Engineer: The site on this bacterial DUF2914 domain-containing protein mixes charged and greasy side chains across strands and loops. How does an antibody Fv cover it without burying polar groups that have no partner?

The target sequence: MRVEEIGEAVEVIALFHSGRLSPLKFRWRENVYRVMRIQGGWTTDEGLTRYHHFAVVAEGPDVYELSYNERGHDWRIEKVSLVG

The starting Fv: VH: EVQLQQSGPELVQPGASVKISCKTSGYNFIVHAVHWVKQSHGKSLEWIGGINPKYNLASYKQSFKDKATLTVDKSSSTAYMELNSLTSEDSAVYYCATGLLLYWGQGTLVTVSA VL: DILLTQSPAILSVSPGERVSFSCRASQSVDIYLHWFQQRINGSPRLLIEYIAVSESGIPSRFSGSGSGTDFTLTINSVESEDIADYYCQQSQSLPLTFGSGTKLEIK

Predicted complex (target, then binder):
């Protein structure tokens, strides 16, 4: 398994349901990924800005780390964990 | 846009094998898994398995692991499912689907005659 | 394997009526519950994903709700084109599983 640092803006459709934010699908480099499972979530703070991070799995073994900027309402893909 | 075109209907004898094709277009073939789903006449849908073209990795429902073999041909953006040792219980419509079941093929009818 | 139980097996209604389809999961599927429509001789069509999110082009009369293990698909005012089988499906874990379906009929 290897981790690639990405740091790119992405478009995300997300759901606020039962008090939780869940990314549902994202477009990255012209491909649409539907989330099958969220492996984990955490927050970080930079100054007054809170970021919500999600480790998500689509249809394969790769894990995508998405971040949501609570202040700017924008999403990024930060890392991809690849098989092999 | 995204299209999955399956091979035509099959009428086969018990004990034979069939190989169903699913030619895809309109998306990057290696980004999404291709899933296969069985539907017996008038019944619910049953997931058989899925194959990830990026890693050439297949996963199967336990009941199908000795029945179905999933493969892909990246150069033609085509997925295949081979069903072996056919019996009348294998008579069904078989679908391919991608984008985690967002886009579906038209279905392939397999009829196993006695 | 996650079992999805749909009820009733058949709904028979008149045009304009409100109908609800029930789906219960044998264990939590969180938000990973989806609804499909299948017309006679057609392929399954994704209607509602992630409990309540409509696919592009789906009429607004379709809505989904629920949480965890209990989910509902609702058609506010049934139209004749809605005659079909409706399936719930979970993507929380492999194997992917579908409910047994509910057939919608028009009287």
């Amino acid at each position: 398994m290897r981790v690639e640092e990405i740091g790119e803006a992405v478009e995300v459709i997300a759901l606020f349901h039962s008090g939780r934010l869940s990314p549902l699908k994202f477009r990255w480099r012209e491909n649409v990924y539907r989330v099958m499972r969220i492996q984990g979530g955490w927050t970080t703070d930079e100054g007054l800005t809170r970021y919500h991070h999600f480790a998500v799995v689509a249809e394969g073994p790769d894990v995508y780390e998405l971040s949501y900027n609570e202040r700017g309402h924008d999403w990024r893909i930060e890392k991809v964990s690849l098989v092999g | 846009e995204v299209q999955l075109q399956q091979s035509g209907p099959e009428l086969v004898q018990p004990g034979a094998s069939v190989k169903i094709s699913c030619k895809t277009s309109g998306y990057n073939f290696i980004v999404h898994a291709v899933h296969w789903v069985k539907q017996s006449h008038g019944k619910s849908l049953e997931w058989i398995g899925g194959i990830n073209p990026k890693y050439n990795l297949a996963s199967y429902k336990q009941s199908f692991k000795d029945k179905a073999t999933l493969t892909v041909d990246k150069s033609s953006s085509t997925a295949y499912m081979e069903l072996n040792s056919l019996t009348s219980e294998d008579s069904a419509v078989y679908y391919c689907a991608t984008g985690l079941l967002l886009y579906w093929g038209q279905g392939t009818l397999v009829t196993v005659s006695a | 394997d996650i079992l999805l139980t749909q009820s009733p097996a058949i709904l028979s209604v008149s045009p304009g009526e409100r109908v609800s389809f029930s789906c219960r999961a044998s264990q939590s599927v969180d938000i990973y519950l989806h609804w499909f429509q299948q017309r006679i001789n057609g392929s399954p069509r994704l209607l509602i994903e992630y409990i309540a999110v409509s696919e592009s082009g789906i009429p607004s009369r379709f809505s989904g709700s629920g949480s965890g293990t209990d989910f509902t698909l609702t058609i506010n005012s049934v139209e004749s084109e809605d005659i079909a089988d409706y399936y719930c499906q979970q993507s929380q874990s492999l194997p992917l599983t579908f409910g047994s379906g509910t057939k919608l009929e028009i009287k």

Analyst: We can compare variants, though every structure and binding outcome here comes from a prediction model and none from an assay. H: and L: mark the antibody's heavy and light chains, each numbered sequentially, and unprefixed residues are the target's. Each variant is judged against the parent, the best design so far.

Engineer: What happens with H:Lys54 to Trp, H:Tyr55 to Val and H:Leu101 to Pro?

Analyst: Predicted affinity falls sharply. In CDR-H2, H:Lys54 forms a salt bridge with Asp62, while H:Tyr55 lies against Pro61, Asp62 and Val83 and hydrogen-bonds to Asp62 and the Val83 backbone. Tryptophan finds no lasting contact, and valine only grazes the site. Proline may also strain CDR-H3, where H:Leu100 loses its backbone bond to Arg34.

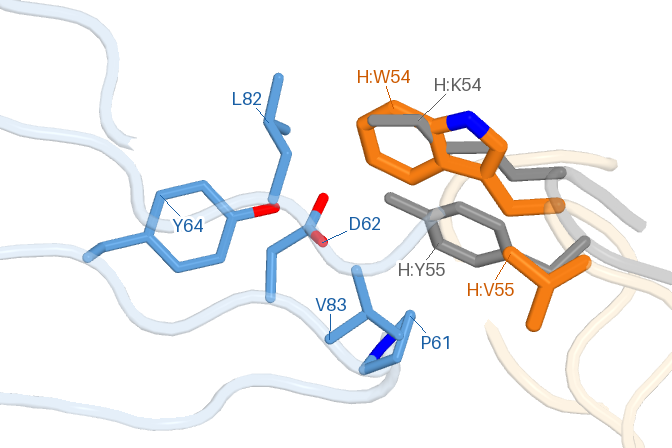
H:Tyr55 to Val and H:Lys54 to Trp near Pro61, Asp62 and Val83, with old side chains gray, new ones orange and target residues blue. Each close-up shows one of several predicted models, with close polar atoms joined by dashes; some don't hold up in repeat predictions, and the text doesn't count them.

Engineer: And H:Tyr55 to Glu, H:Leu100 to Gly and L:Leu94 to Trp?

Analyst: That set is predicted to be very harmful. Glutamate brings negative charge close to Asp62, probably repelling it. Glycine gives up leucine's packing on Arg34, Met36 and Glu59 and its backbone bond to Arg34. In CDR-L3, tryptophan only brushes Met36, where leucine rested against it.

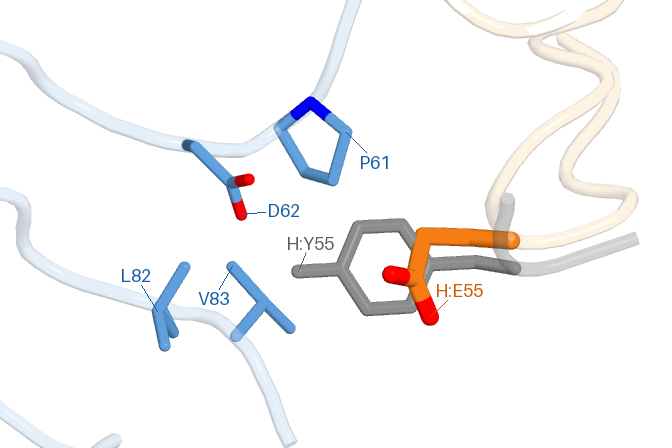
H:Tyr55 to Glu beside Pro61, Asp62 and Val83.

Engineer: How about H:Tyr55 to Phe with L:Glu49 to Asp?

Analyst: It underperforms badly in silico. The shorter framework acid keeps its salt bridges to Lys25 and Arg34. Phenylalanine still meets Pro61 and Val83 but cannot make tyrosine's hydrogen bonds, so the missing hydroxyl is the likelier cause.

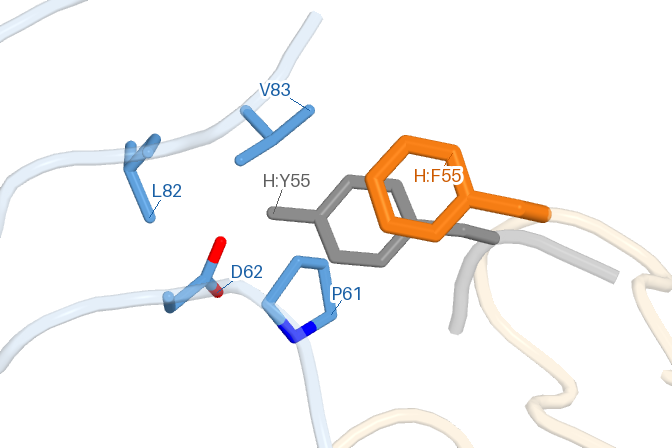
H:Tyr55 to Phe with Pro61, Asp62 and Val83.

Engineer: What of H:Gly99 to Ile with L:Tyr32 to Phe?

Analyst: Predicted affinity rises, and this becomes the parent. Isoleucine in CDR-H3 keeps glycine's backbone bond to Arg34 and adds a side chain to lean on it. In CDR-L1, phenylalanine trades a hydrogen bond to the Ile38 backbone for packing on that residue, while still covering Val35, Met36 and Arg37. Better nonpolar contact could explain the gain, through either mutation or both.

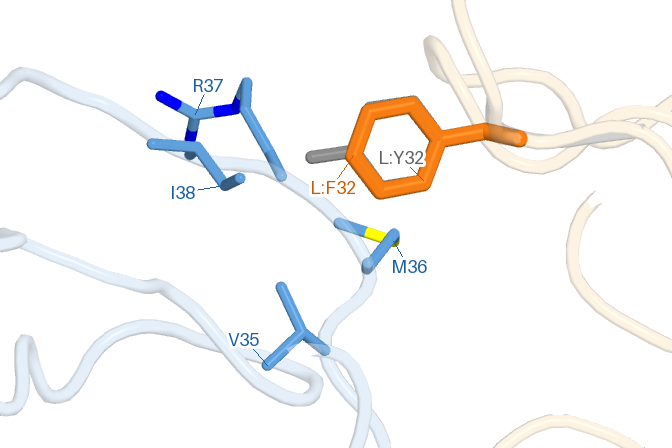
L:Tyr32 to Phe alongside Val35, Met36, Arg37 and Ile38.

Engineer: What do H:Tyr55 to His, L:Ile31 to Gln and L:Tyr50 to Val do?

Analyst: Together they are predicted to be strongly harmful. Histidine bonds to Asp62 but no longer reaches Val83. In CDR-L2, L:Tyr50 hydrogen-bonds to the backbone of Leu24 and Val35, whereas valine merely packs on Leu24. Glutamine in CDR-L1 exchanges contact with His17 for a bond to Ser22, apparently too little compensation.

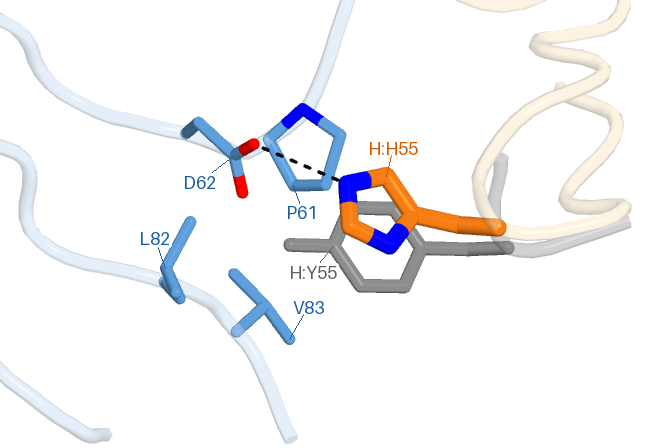
H:Tyr55 to His near Pro61, Asp62 and Val83.

Engineer: And H:Tyr55 to Gly with L:Glu49 to Asn?

Analyst: Predicted affinity falls a long way. Glycine leaves nothing in steady contact where the ring was. Neutral asparagine can hydrogen-bond to Arg34, but the salt bridges to it and Lys25 disappear.

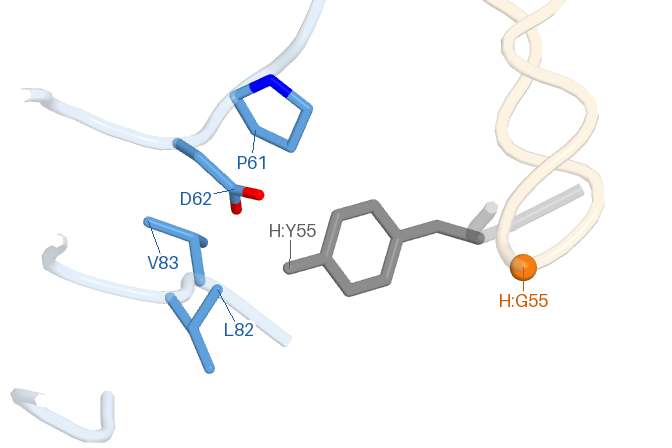
H:Tyr55 to Gly, shown with Pro61, Asp62 and Val83.

Engineer: How does H:Asn28 to Gln fare with H:Tyr55 to Gln?

Analyst: The pair heavily underperforms in silico. The longer amide in CDR-H1 turns a glancing contact with Asn31 into a hydrogen bond and packing. H:Gln55 retains Pro61 and the Val83 backbone bond but lets go of Asp62, which suggests that a flexible amide replaces only part of tyrosine's work.

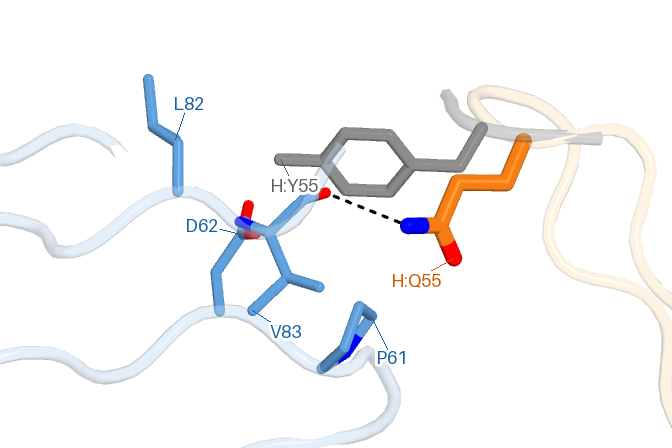
H:Tyr55 to Gln next to Pro61, Asp62 and Val83.

Engineer: What about H:Leu100 to Glu and L:Ile31 to Val?

Analyst: They are predicted to be very harmful. Glutamate occupies leucine's place but loses the backbone bond to Arg34, and it puts an acid beside Glu59, plausibly an electrostatic cost. H:His32 also loses its bond to Glu59. The smaller valine keeps Leu15 but drops His17.

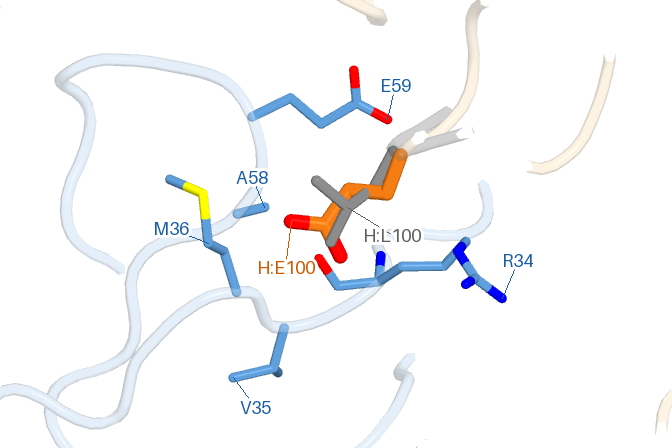
H:Leu100 to Glu among Arg34, Met36 and Glu59.

Engineer: And H:Asn52 to Ser with L:Ser91 to Thr?

Analyst: This variant outperforms the parent in silico and replaces it. Serine in CDR-H2 surrenders a bond to the Gly60 backbone. In CDR-L3, however, threonine packs on Met36 and hydrogen-bonds to its backbone, where serine hardly made contact. The added methyl may both fill space and orient the hydroxyl, though neither mutation appears alone.

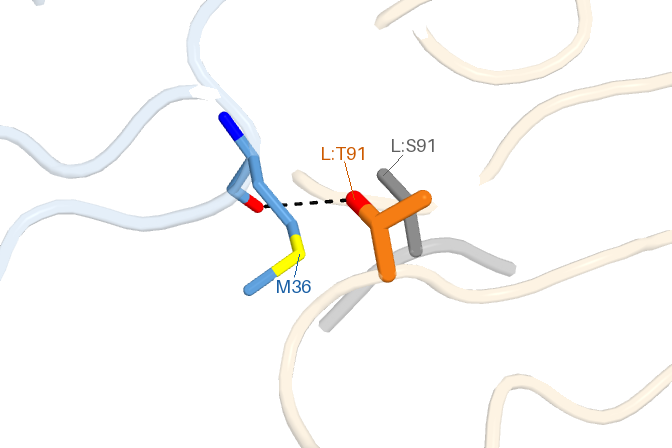
L:Ser91 to Thr beside Met36.

Engineer: What comes of H:Leu100 to Ile, H:Leu101 to Ser and L:Phe32 to Tyr?

Analyst: Predicted affinity drops steeply. The heavy-chain contacts at those positions look unchanged. The restored tyrosine stops packing on Ile38 without recovering its old hydrogen bond, and L:Thr91 loses hold of Met36. The hydroxyl may crowd this region, or the CDR-H3 mutations may shift it indirectly.

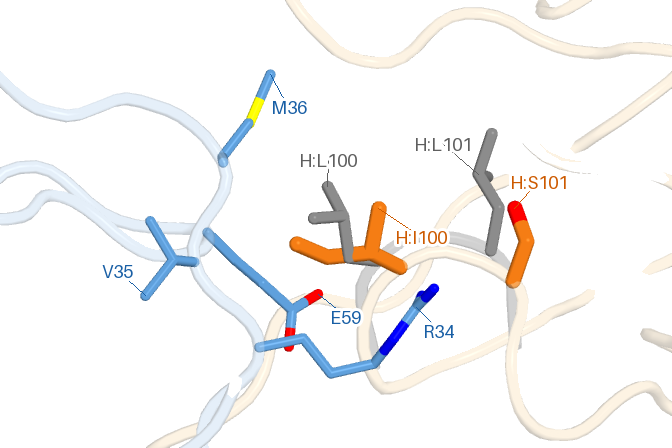
H:Leu100 to Ile and H:Leu101 to Ser near Arg34, Met36 and Glu59.

Engineer: How about H:Lys54 to His, L:Ile31 to Met and L:Tyr50 to Ile?

Analyst: The combination is predicted to be highly harmful. Histidine, shorter and mostly neutral, loses the Asp62 salt bridge, and methionine moves from Leu15 to Ser22. Isoleucine preserves packing on Leu24 but has no hydroxyl for the backbone groups that tyrosine satisfies.

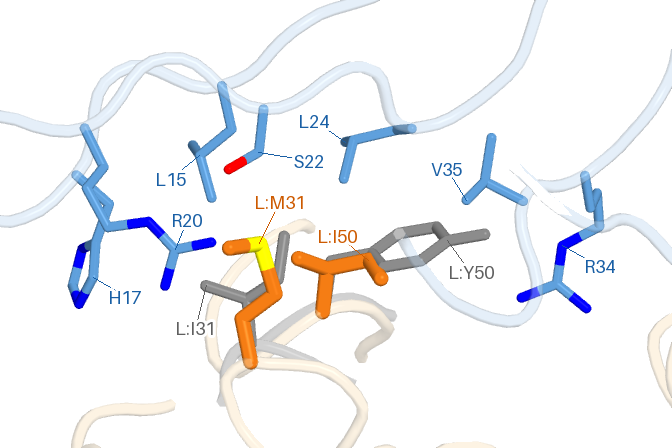
L:Tyr50 to Ile and L:Ile31 to Met with Leu15, Ser22, Leu24 and Val35.

Engineer: And H:Leu100 to Phe with L:Phe32 to Leu?

Analyst: In silico, it underperforms by a wide margin. L:Leu32 reaches only Met36, where the ring spanned Val35 through Ile38. H:Phe100 keeps leucine's contacts, but neighbouring H:Ile99 comes away from Arg34, perhaps displaced by the extra bulk.

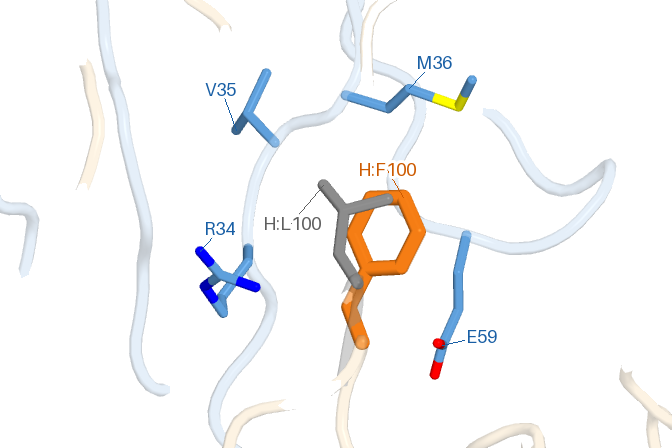
H:Leu100 to Phe against Arg34, Met36 and Glu59.

Engineer: What does H:Tyr55 to Phe do alongside L:Val53 to Ala?

Analyst: Predicted affinity falls greatly. The CDR-L2 valine only skims Leu15 and Leu24, so alanine loses little visible contact. Phenylalanine sits on Pro61 and Asp62 with no hydrogen bonds, which strengthens the case for the hydroxyl here.

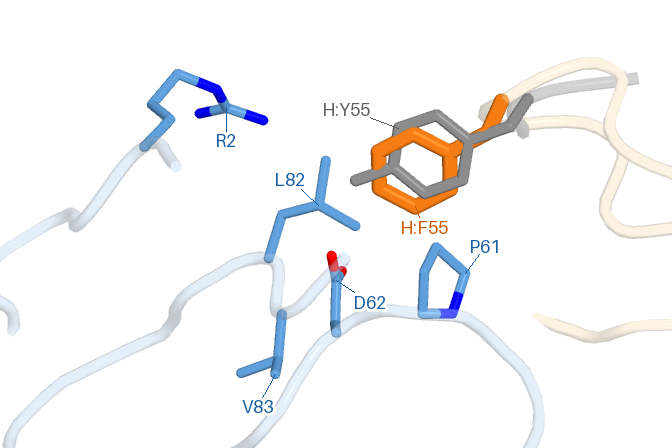
H:Tyr55 to Phe near Pro61, Asp62 and Val83.

Engineer: And H:Lys54 to Phe with L:Glu49 to His?

Analyst: These are predicted to be harmful, though less drastically. Phenylalanine loses Asp62, and histidine replaces the salt bridges to Lys25 and Arg34 with a hydrogen bond to Arg34. Other contacts hold, so lost charge pairing is the probable cost.

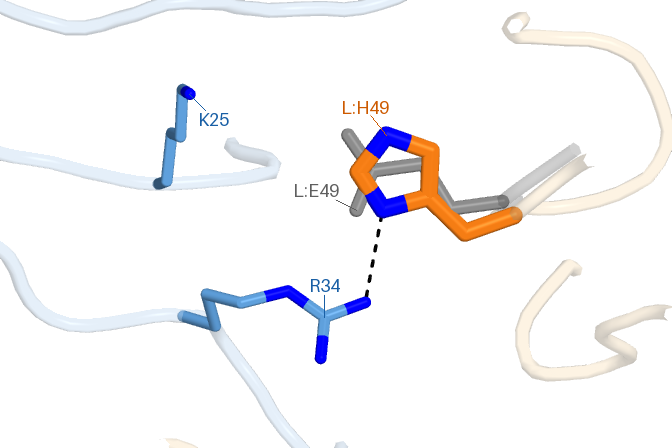
L:Glu49 to His facing Lys25 and Arg34.

Engineer: What about H:Tyr55 to Trp with L:Tyr50 to Ile?

Analyst: The variant underperforms severely in silico. Tryptophan spreads onto Leu82 and Gly84 and bonds to Asp62, but misses the Val83 backbone bond. Isoleucine again forfeits the bonds to Leu24 and Val35. Broader coverage does not seem to repay those polar losses.

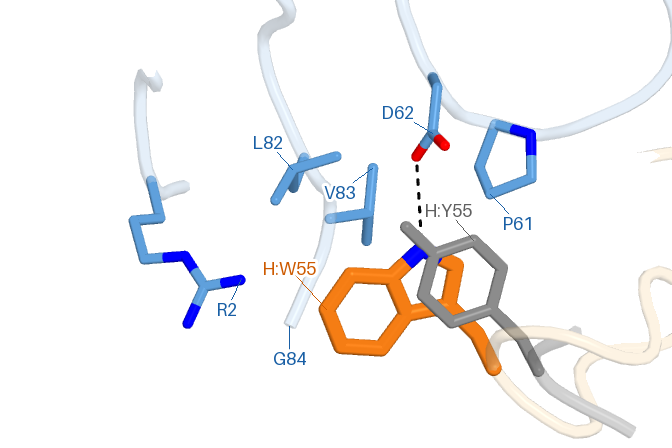
H:Tyr55 to Trp with Pro61, Asp62, Leu82, Val83 and Gly84.

Engineer: How do H:Leu100 to Ala, L:Gln92 to Asn and L:Leu96 to Val fare?

Analyst: They are predicted to be helpful and are carried forward. Alanine keeps the backbone bonds to Arg34 and Glu59 and still packs on both and on Met36. H:Ile99 gains a backbone bond to Glu59, and H:His35 now meets Met36. A methyl may let the loop settle closer while supplying packing that glycine lacks. The CDR-L3 residues stay marginal near Met36, so their contacts do not explain the gain.

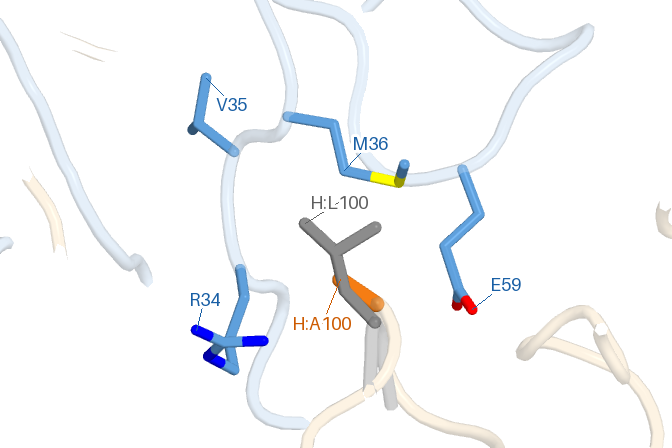
H:Leu100 to Ala among Arg34, Met36 and Glu59.

Engineer: Which design comes out best overall?

Analyst: That one, which far outperforms the start in silico and has a confidently modelled interface. It carries H:Ser52, H:Ile99, H:Ala100, L:Phe32, L:Thr91, L:Asn92 and L:Val96.

Its sequence: VH: EVQLQQSGPELVQPGASVKISCKTSGYNFIVHAVHWVKQSHGKSLEWIGGISPKYNLASYKQSFKDKATLTVDKSSSTAYMELNSLTSEDSAVYYCATIALLYWGQGTLVTVSA VL: DILLTQSPAILSVSPGERVSFSCRASQSVDIFLHWFQQRINGSPRLLIEYIAVSESGIPSRFSGSGSGTDFTLTINSVESEDIADYYCQQTNSLPVTFGSGTKLEIK

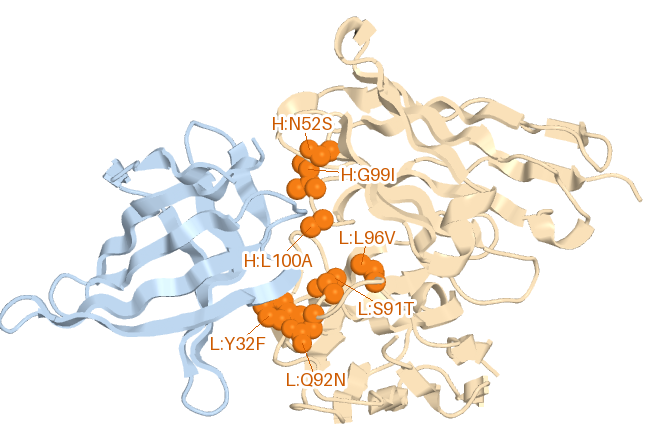
The whole final complex, with the target pale blue, the binder pale orange and side chains that differ from the start as orange spheres.

Engineer: So what does this target want from a binder?

Analyst: With the caution that mutations always come in groups, the predictions favor tyrosines at H:55 and L:50, whose rings pack while their hydroxyls bond to the target. They favor complementary charges, with H:Lys54 opposite Asp62 and L:Glu49 opposite Lys25 and Arg34. Along Arg34 to Ile38, they favor snug nonpolar packing from H:Ile99, H:Ala100 and L:Phe32, with L:Thr91 bonding to the Met36 backbone and the CDR-H3 backbone holding Arg34 and Glu59. They disfavor replacing either tyrosine, removing those charges, placing acids beside Asp62 or Glu59, shrinking L:Phe32 to leucine, and putting glycine, isoleucine or a bulky ring at H:100.